# Fitting a minibinder to a Helicobacter PH domain-containing protein

The surface this binder covers is long and mostly helical, with hydrophobic patches, a stretch of loop and charged edges. It belongs to a PH domain-containing protein from Helicobacter, and the binder is an 87-residue minibinder. Structures and binding effects here may look plausible, but all are computed, not measured.

Target sequence: MNGTKKKEIESWLDSLKIALLESDSQKAFEITQNLPFNTDFIETIQHNDNDMLEYLNIAKELITQTIHLLHENKNSTRMQLDKIRQTRLFFM

Starting binder: MSEDERERRELRREVAEAMRGSGGGGTVPGVLLEIFSQLVDLEDEFLDLFDEEDYDEEFKEEIRARLERLDFYTFFALRALVRRIRQ

This is the structural model for those sequences.
Amino acid sequence: MNGTKKKEIESWLDSLKIALLESDSQKAFEITQNLPFNTDFIETIQHNDNDMLEYLNIAKELITQTIHLLHENKNSTRMQLDKIRQTRLFFM
Amino acid sequence: MSEDERERRELRREVAEAMRGSGGGGTVPGVLLEIFSQLVDLEDEFLDLFDEEDYDEEFKEEIRARLERLDFYTFFALRALVRRIRQ
């Protein structure tokens, strides 16, 4: 049970690392919106699981990097939203 | 606008108090609480873009609905974590 969740978290972390390495702020944001931390996980975690603490501290750092990326690239994020808006107008 | 924003600010304050009581990054629930608190900050970055830009209402409605679903999960997660830390 815990091994499966740790593999899910590890895969999520790898996906976020790749998005950040590519400086893909939209993909990084989307990955953070699909967290592997649901209510069942929260209710069953143990306070002093060192392996889990390591994974979660990495997650915290990567989310901090995502916030930093979005903040520094505010104009780039705006242009990405404008592209989505223009695509929708094109198909209307 | 102000009622949901007020609830988010109050929850952030409650989260900050819980993190001071947990000793920071020393426990799994404490680190998780910090992670979900960061997600609220991340969503605020996107919401600031909508306040600064004159997008059409159809696009704003689509993004708002997506964020409302994420806010709902985040809100439940933060409350559950605060309870776990207080126990």

Each design mutates the running best, initially the starting binder, and is compared with it. Mutated residues are the binder's; the residues they touch are the target's.

## Design 1

Q: V28, in helix 2, nestles among target I45, H47 and L56; Q38 hydrogen-bonds to K60 and T64; loop residue E53 pairs with R78. What does V28I/Q38I/E53S do?

A: Predicted affinity holds steady, so the running best stays. I28 keeps similar neighbours, I38 packs against I63 and I67, and S53 loses the salt bridge. Added packing may offset the lost polar bonds.

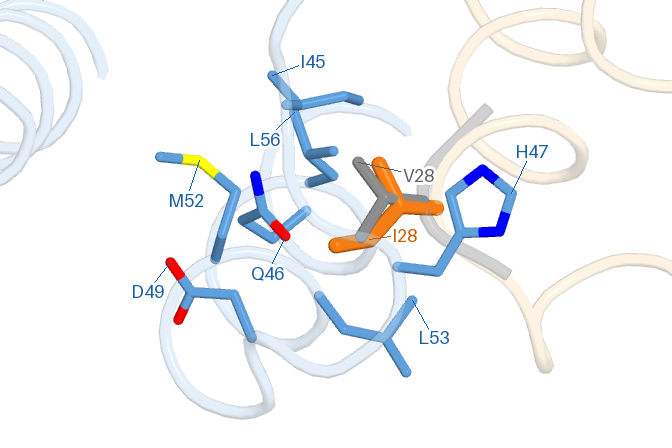
V28I beside target I45, H47 and L56, with the old side chain gray, the new one orange and target residues blue. These views use one predicted model apiece and draw its polar contacts as dashes; a bond that most other predictions lack is treated as absent in the text.

## Design 2

Q: In helix 2, L32 contacts target F37, F41 and L56, Q38 bonds to K60 and T64, and L42 meets F29, T32, I67 and L70. How does L32M/Q38D/L42Y fare?

A: Predicted binding is about the same, and nothing is kept. M32 and Y42 preserve most hydrophobic contacts, while D38 only grazes K60, suggesting that Q38's bonds are dispensable here.

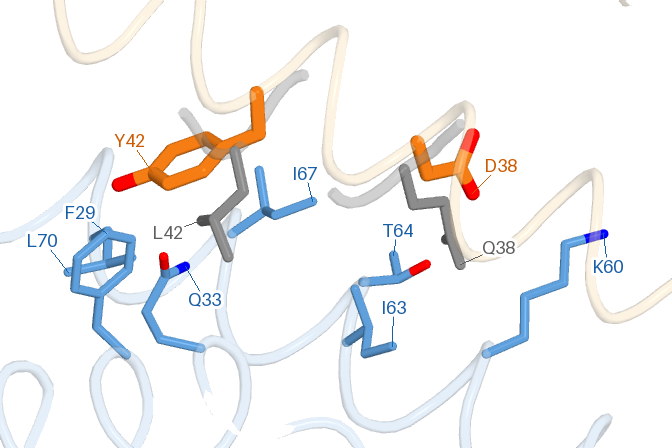
L42Y and Q38D near target F29, K60 and I67.

## Design 3

Q: F46, in helix 2, rests on target F29, L70 and T77. Loop residue E52 has no lasting partner, and helix 3's E62 pairs with R88. What about F46L/E52P/E62V?

A: There is no real predicted change, and the running best stands. L46 retains only F29, while P52 and V62 make no stable contact. A new salt bridge from binder D54 to R78 may compensate.

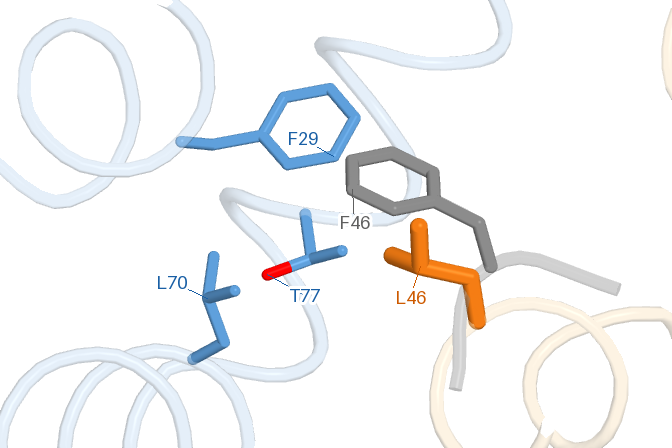
F46L with target F29, L70 and T77.

## Design 4

Q: E43 in helix 2 brushes target Q33; in helix 3, E62 pairs with R88 and A77 scarcely reaches I42. What follows from E43N/E62Y/A77L?

A: The trio is predicted to strengthen binding and becomes the running best. N43 hydrogen-bonds to Q33, Y62 lies against R88 and bonds to its backbone, and L77 reaches F37, N38 and I42. Leucine plausibly fills space that alanine leaves empty, though any of the three could be responsible.

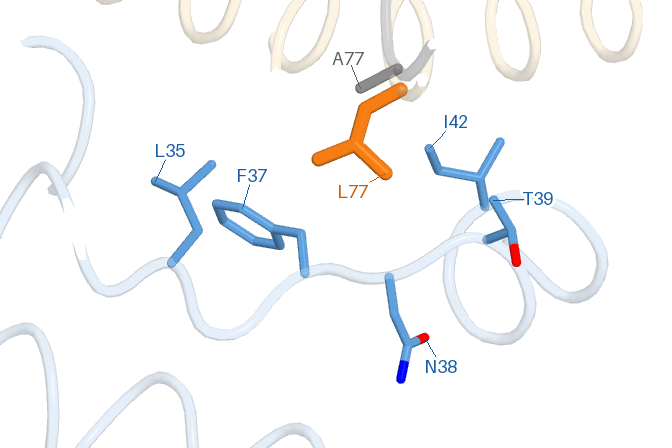
A77L beside target F37, N38 and I42.

## Design 5

Q: L32 sits against target F37, F41 and L56, and helix 3's Y73 hydrogen-bonds to the F37 backbone. What happens with L32K/Y73R?

A: Predicted affinity falls sharply, and the pair is dropped. No reliable binding arrangement emerges. A charge among hydrophobic side chains could be costly in this setting, but Y73R may also contribute.

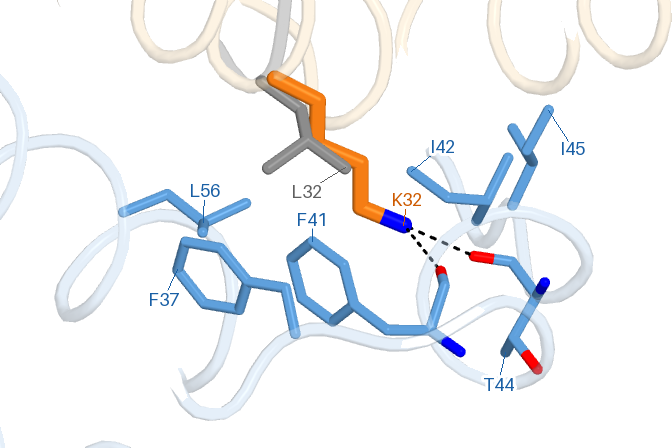
L32K near target F37, F41 and L56.

## Design 6

Q: Along helix 2, L32 occupies its hydrophobic patch, I35 touches target L56 and K60, and L49 touches L70 and K74. How does L32K/I35M/L49V do?

A: It is discarded after a large predicted loss. The binder's placement is uncertain, so new contacts cannot be read. L32K is the mutation shared with design 5.

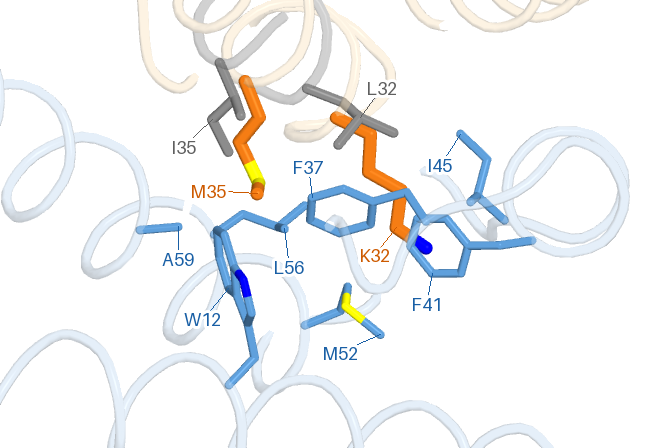
L32K and I35M, overlaid on the earlier pose, near target F37, F41 and L56.

## Design 7

Q: D48, in helix 2, has no regular target partner, while L32 leans on F37, F41 and L56. What does L32K/D48S bring?

A: The pair is predicted to weaken binding greatly and is set aside. Again no pose is trustworthy. Suspicion falls on lysine in this background, although D48S is never tested alone.

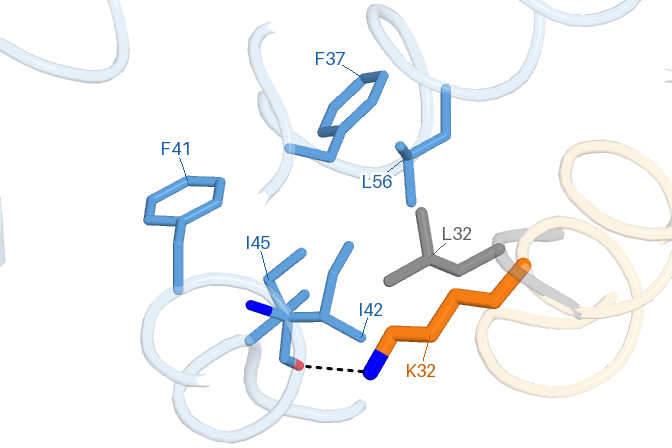
L32K with target F37, F41, I45 and L56.

## Design 8

Q: Loop residue Y55 hydrogen-bonds to target D82 and the R78 backbone, and L77 covers F37, N38 and I42. What comes of Y55F/L77R?

A: Predicted affinity falls, leaving design 4 in place. F55 still packs but lacks the bonding hydroxyl. R77 bonds to the F37 backbone yet packs only against I42. Either sacrifice could explain the loss.

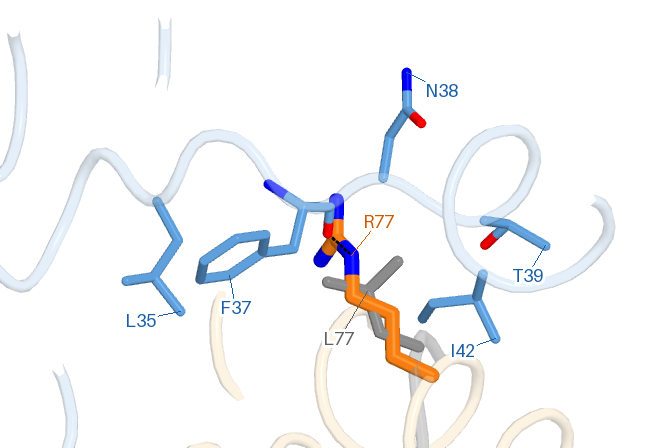
L77R beside target F37, N38 and I42.

## Design 9

Q: L32 and I35 flank target L56, while F46 now contacts F29, L81 and F90. What is the effect of L32K/I35M/F46Q?

A: The combination is predicted to diminish binding severely and is not kept. No dependable pose forms, perhaps because two hydrophobic anchors turn polar together.

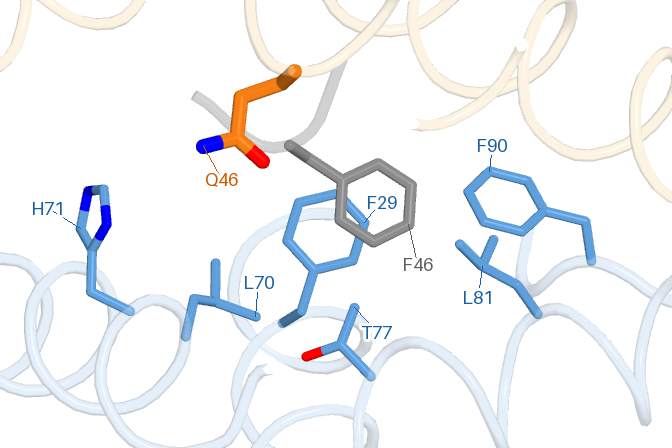
F46Q, overlaid on the earlier pose, near target F29, L81 and F90.

## Design 10

Q: E45 in helix 2 bonds to target H71, Y55 bonds to R78 and D82, and L67 in helix 3 touches F29 and F90. How about E45R/Y55Q/L67D?

A: A predicted loss rules it out. R45 keeps the H71 bond and adds I67, but Q55 and D67 both disengage. Aspartate is probably a poor match for an aromatic patch, and glutamine lacks tyrosine's broad face.

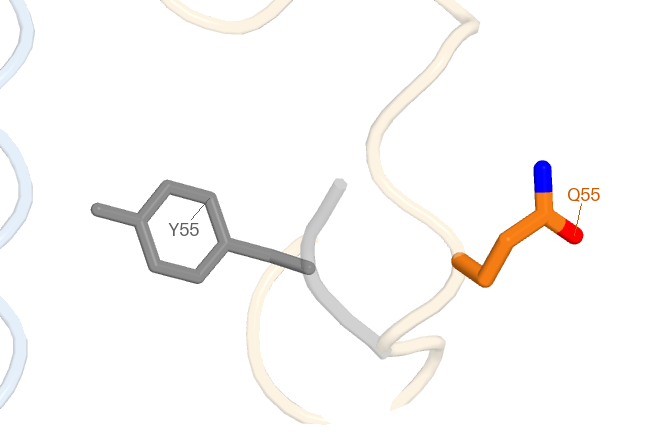
Y55Q, with the old binder overlaid on the new pose and no target residue near enough to draw.

## Design 11

Q: L39, in helix 2, contacts target T32, L35 and I63, and helix 3's F76 touches T39. What does L39H/F76L change?

A: Predicted binding weakens, so the running best stays. H39 bonds to the T32 backbone but leaves I63, and L76 loses its contact. The hydrogen bond seemingly cannot repay the lost packing.

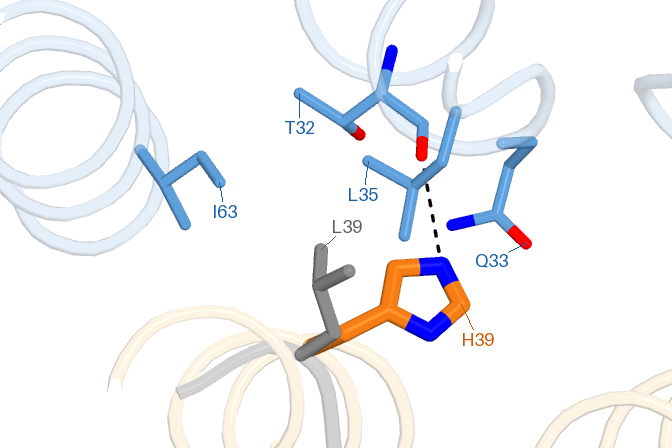
L39H among target T32, L35 and I63.

## Design 12

Q: L49 lies against target L70 and K74, whereas F75 in helix 3 has no lasting contact. Where does L49V/F75R lead?

A: Predicted affinity rises, making this the running best. V49 touches T77 instead, and R75 still has no steady partner. The contacts do not explain the gain.

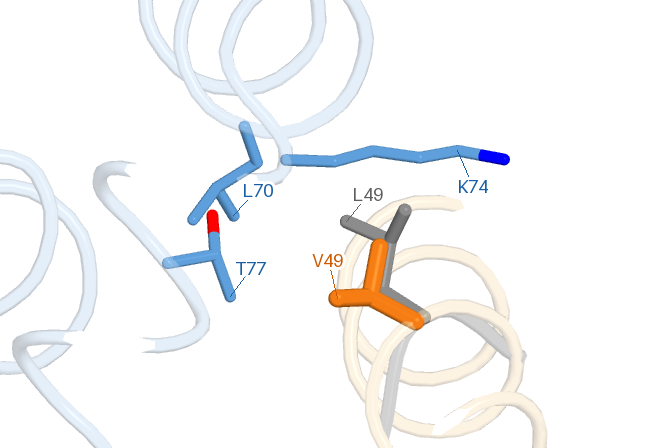
L49V near target L70, K74 and T77.

## Design 13

Q: In helix 2, V31 meets target L53, L56 and N57, and Q38 bonds to K60 and T64. What results from V31Q/Q38V?

A: The pair is predicted to weaken binding and is dropped. Q31 keeps its neighbours and bonds to N57, while V38 retains only I63. Q38's lost bonds might matter, though designs 1 and 2 tolerate their removal.

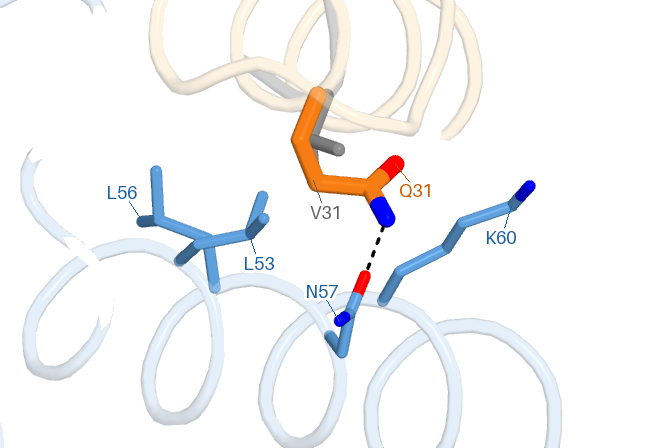
V31Q beside target L53, L56 and N57.

## Design 14

Q: E53 forms a salt bridge with target R78, and helix 3's L81 touches I42. How does E53A/L81Y perform?

A: Predicted affinity falls, and design 12 stands. A53 loses contact, and Y81 finds nothing beyond I42. Design 1 tolerates losing this salt bridge, so tyrosine's bulk may share the blame.

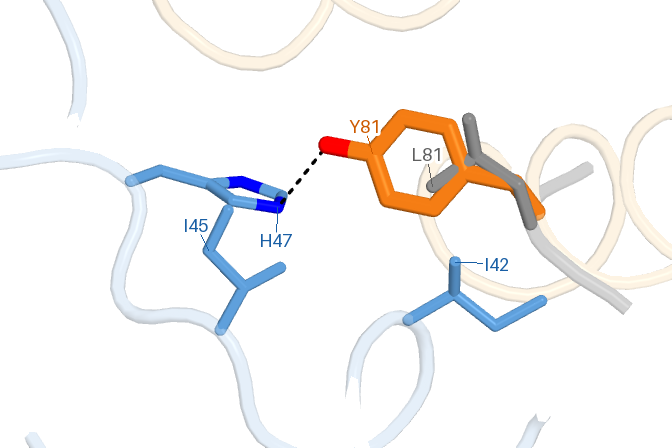
L81Y near target I42, I45 and H47.

## Design 15

Q: L39 contacts target L35 and I63, Y55 bonds to R78 and D82, and A80 in helix 3 skims T39 and I42. What about L39H/Y55W/A80V?

A: This is a predicted loss and is not retained. V80 packs against I42, but H39 again gives up I63, and W55 lies on L81, D82 and R85 without tyrosine's hydrogen bonds. Those losses probably outweigh the added packing.

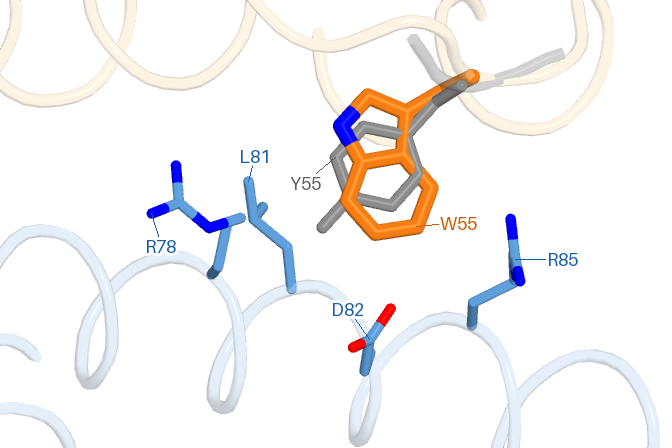
Y55W with target R78, L81, D82 and R85.

## Design 16

Q: V31 touches target L53, L56 and N57, and neighbouring L32 touches F37, F41 and L56. What does V31Q/L32K do?

A: The pair is predicted to boost binding and becomes the running best. The binder shifts: Q31 contacts only L53, while K32 hydrogen-bonds to the backbone of T44, I45 and H47 and packs along I45, M52, L53 and L56.

Backbone carbonyls can satisfy lysine's charged tip while its carbon chain meets hydrophobic neighbours. Earlier L32K designs lack both Q31 and the V49/R75 pair, so the benefit likely depends on this context.

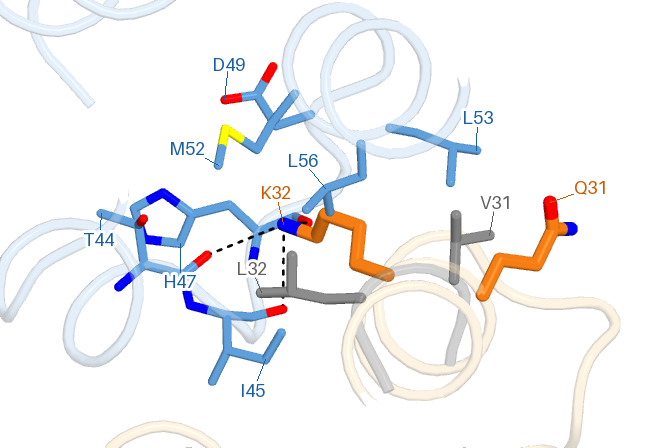
L32K and V31Q near target T44, I45, H47 and L53, with the old binder overlaid on the new pose.

## Design 17

Q: F46 now sits among target F29, T32, I63, T66, I67 and L70, while helix 3's T74 grazes L35. How does F46Q/T74H fare?

A: Predicted affinity falls steeply, and the pair is discarded. No convincing pose remains. Glutamine likely suits this largely hydrophobic pocket poorly, consistent with design 9, though T74H could contribute.

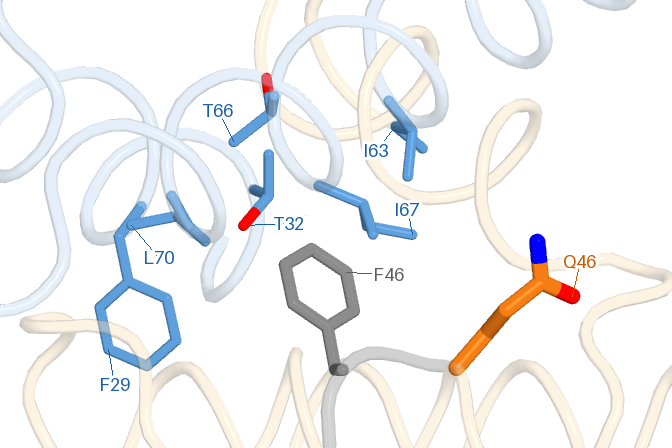
F46Q, overlaid on the earlier pose, among target F29, I63, I67 and L70.

## Design 18

Q: D48 still has no steady partner, and Y73 bonds to the target's F37 backbone. What follows from D48S/Y73R?

A: A large predicted loss leaves the running best unchanged. S48 stays unengaged, and R73 keeps the bond and adds L35, so local contacts offer little explanation. Elsewhere, binder F50 loses F29 and L70.

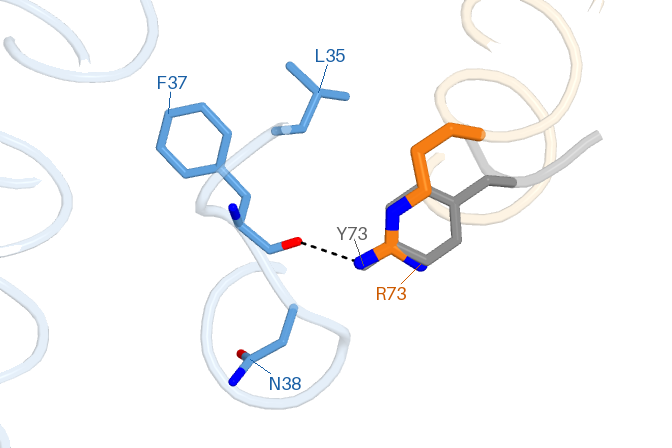
Y73R beside target L35, F37 and N38.

## Design 19

Q: I35 contacts target L56, N57 and K60, and A80 fits against I42. What does I35M/A80R yield?

A: It is predicted to diminish binding greatly and is dropped. M35 moves to L53 and L56, R80 forms a salt bridge with E43, and binder K32 loses its H47 bond. The longer side chains may unsettle the fit.

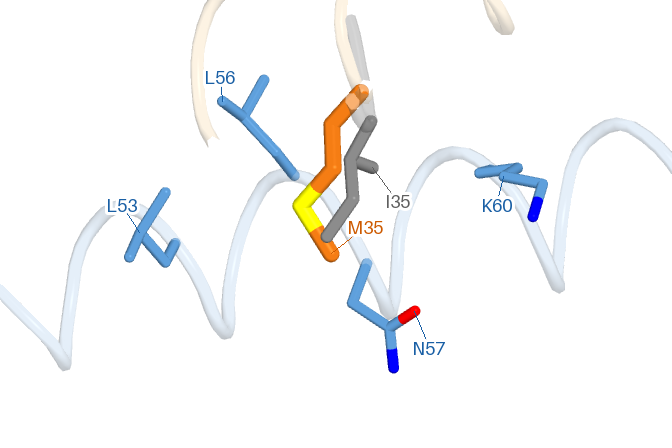
I35M near target L53, L56, N57 and K60.

## What this target wants

The overall best is design 16, which carries V31Q/L32K/E43N/L49V/E62Y/F75R/A77L. It has a confidently modelled interface and a large predicted gain over the start.

Final binder: MSEDERERRELRREVAEAMRGSGGGGTVPGQKLEIFSQLVDLNDEFLDVFDEEDYDEEFKEYIRARLERLDFYTRFLLRALVRRIRQ

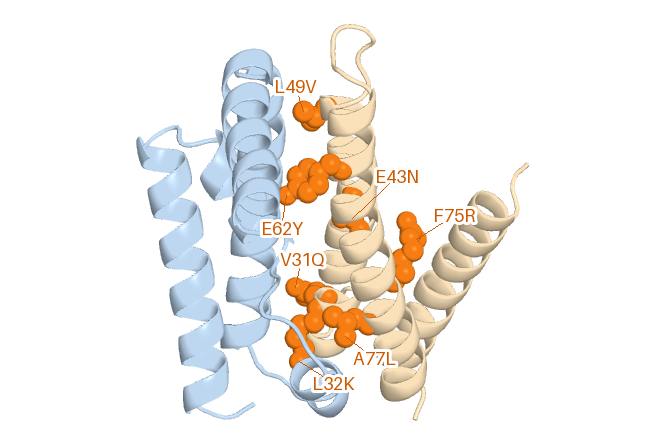
The final complex, with the target pale blue, the binder pale orange and mutated side chains as orange spheres.

The predictions favor a hydrophobic face on helix 2: binder I35 against target L56, L39 against K60, and L42, F46 and F50 across the patch formed by F29, I63, I67 and L70. On helix 3, they favor L77, a small A80 and L81 around target I42.

Favored polar contacts often reach the target's backbone: binder Y55 to K74, Y73 to F37, and K32 to T44, I45 and H47. That lysine is favored only alongside Q31, V49 and R75.

The predictions discourage glutamine at 46, histidine at 39, aspartate at 67, arginine at 73, 77 or 80, and replacing Y55. Since these mutations always come with others, each is a suspect without individual proof.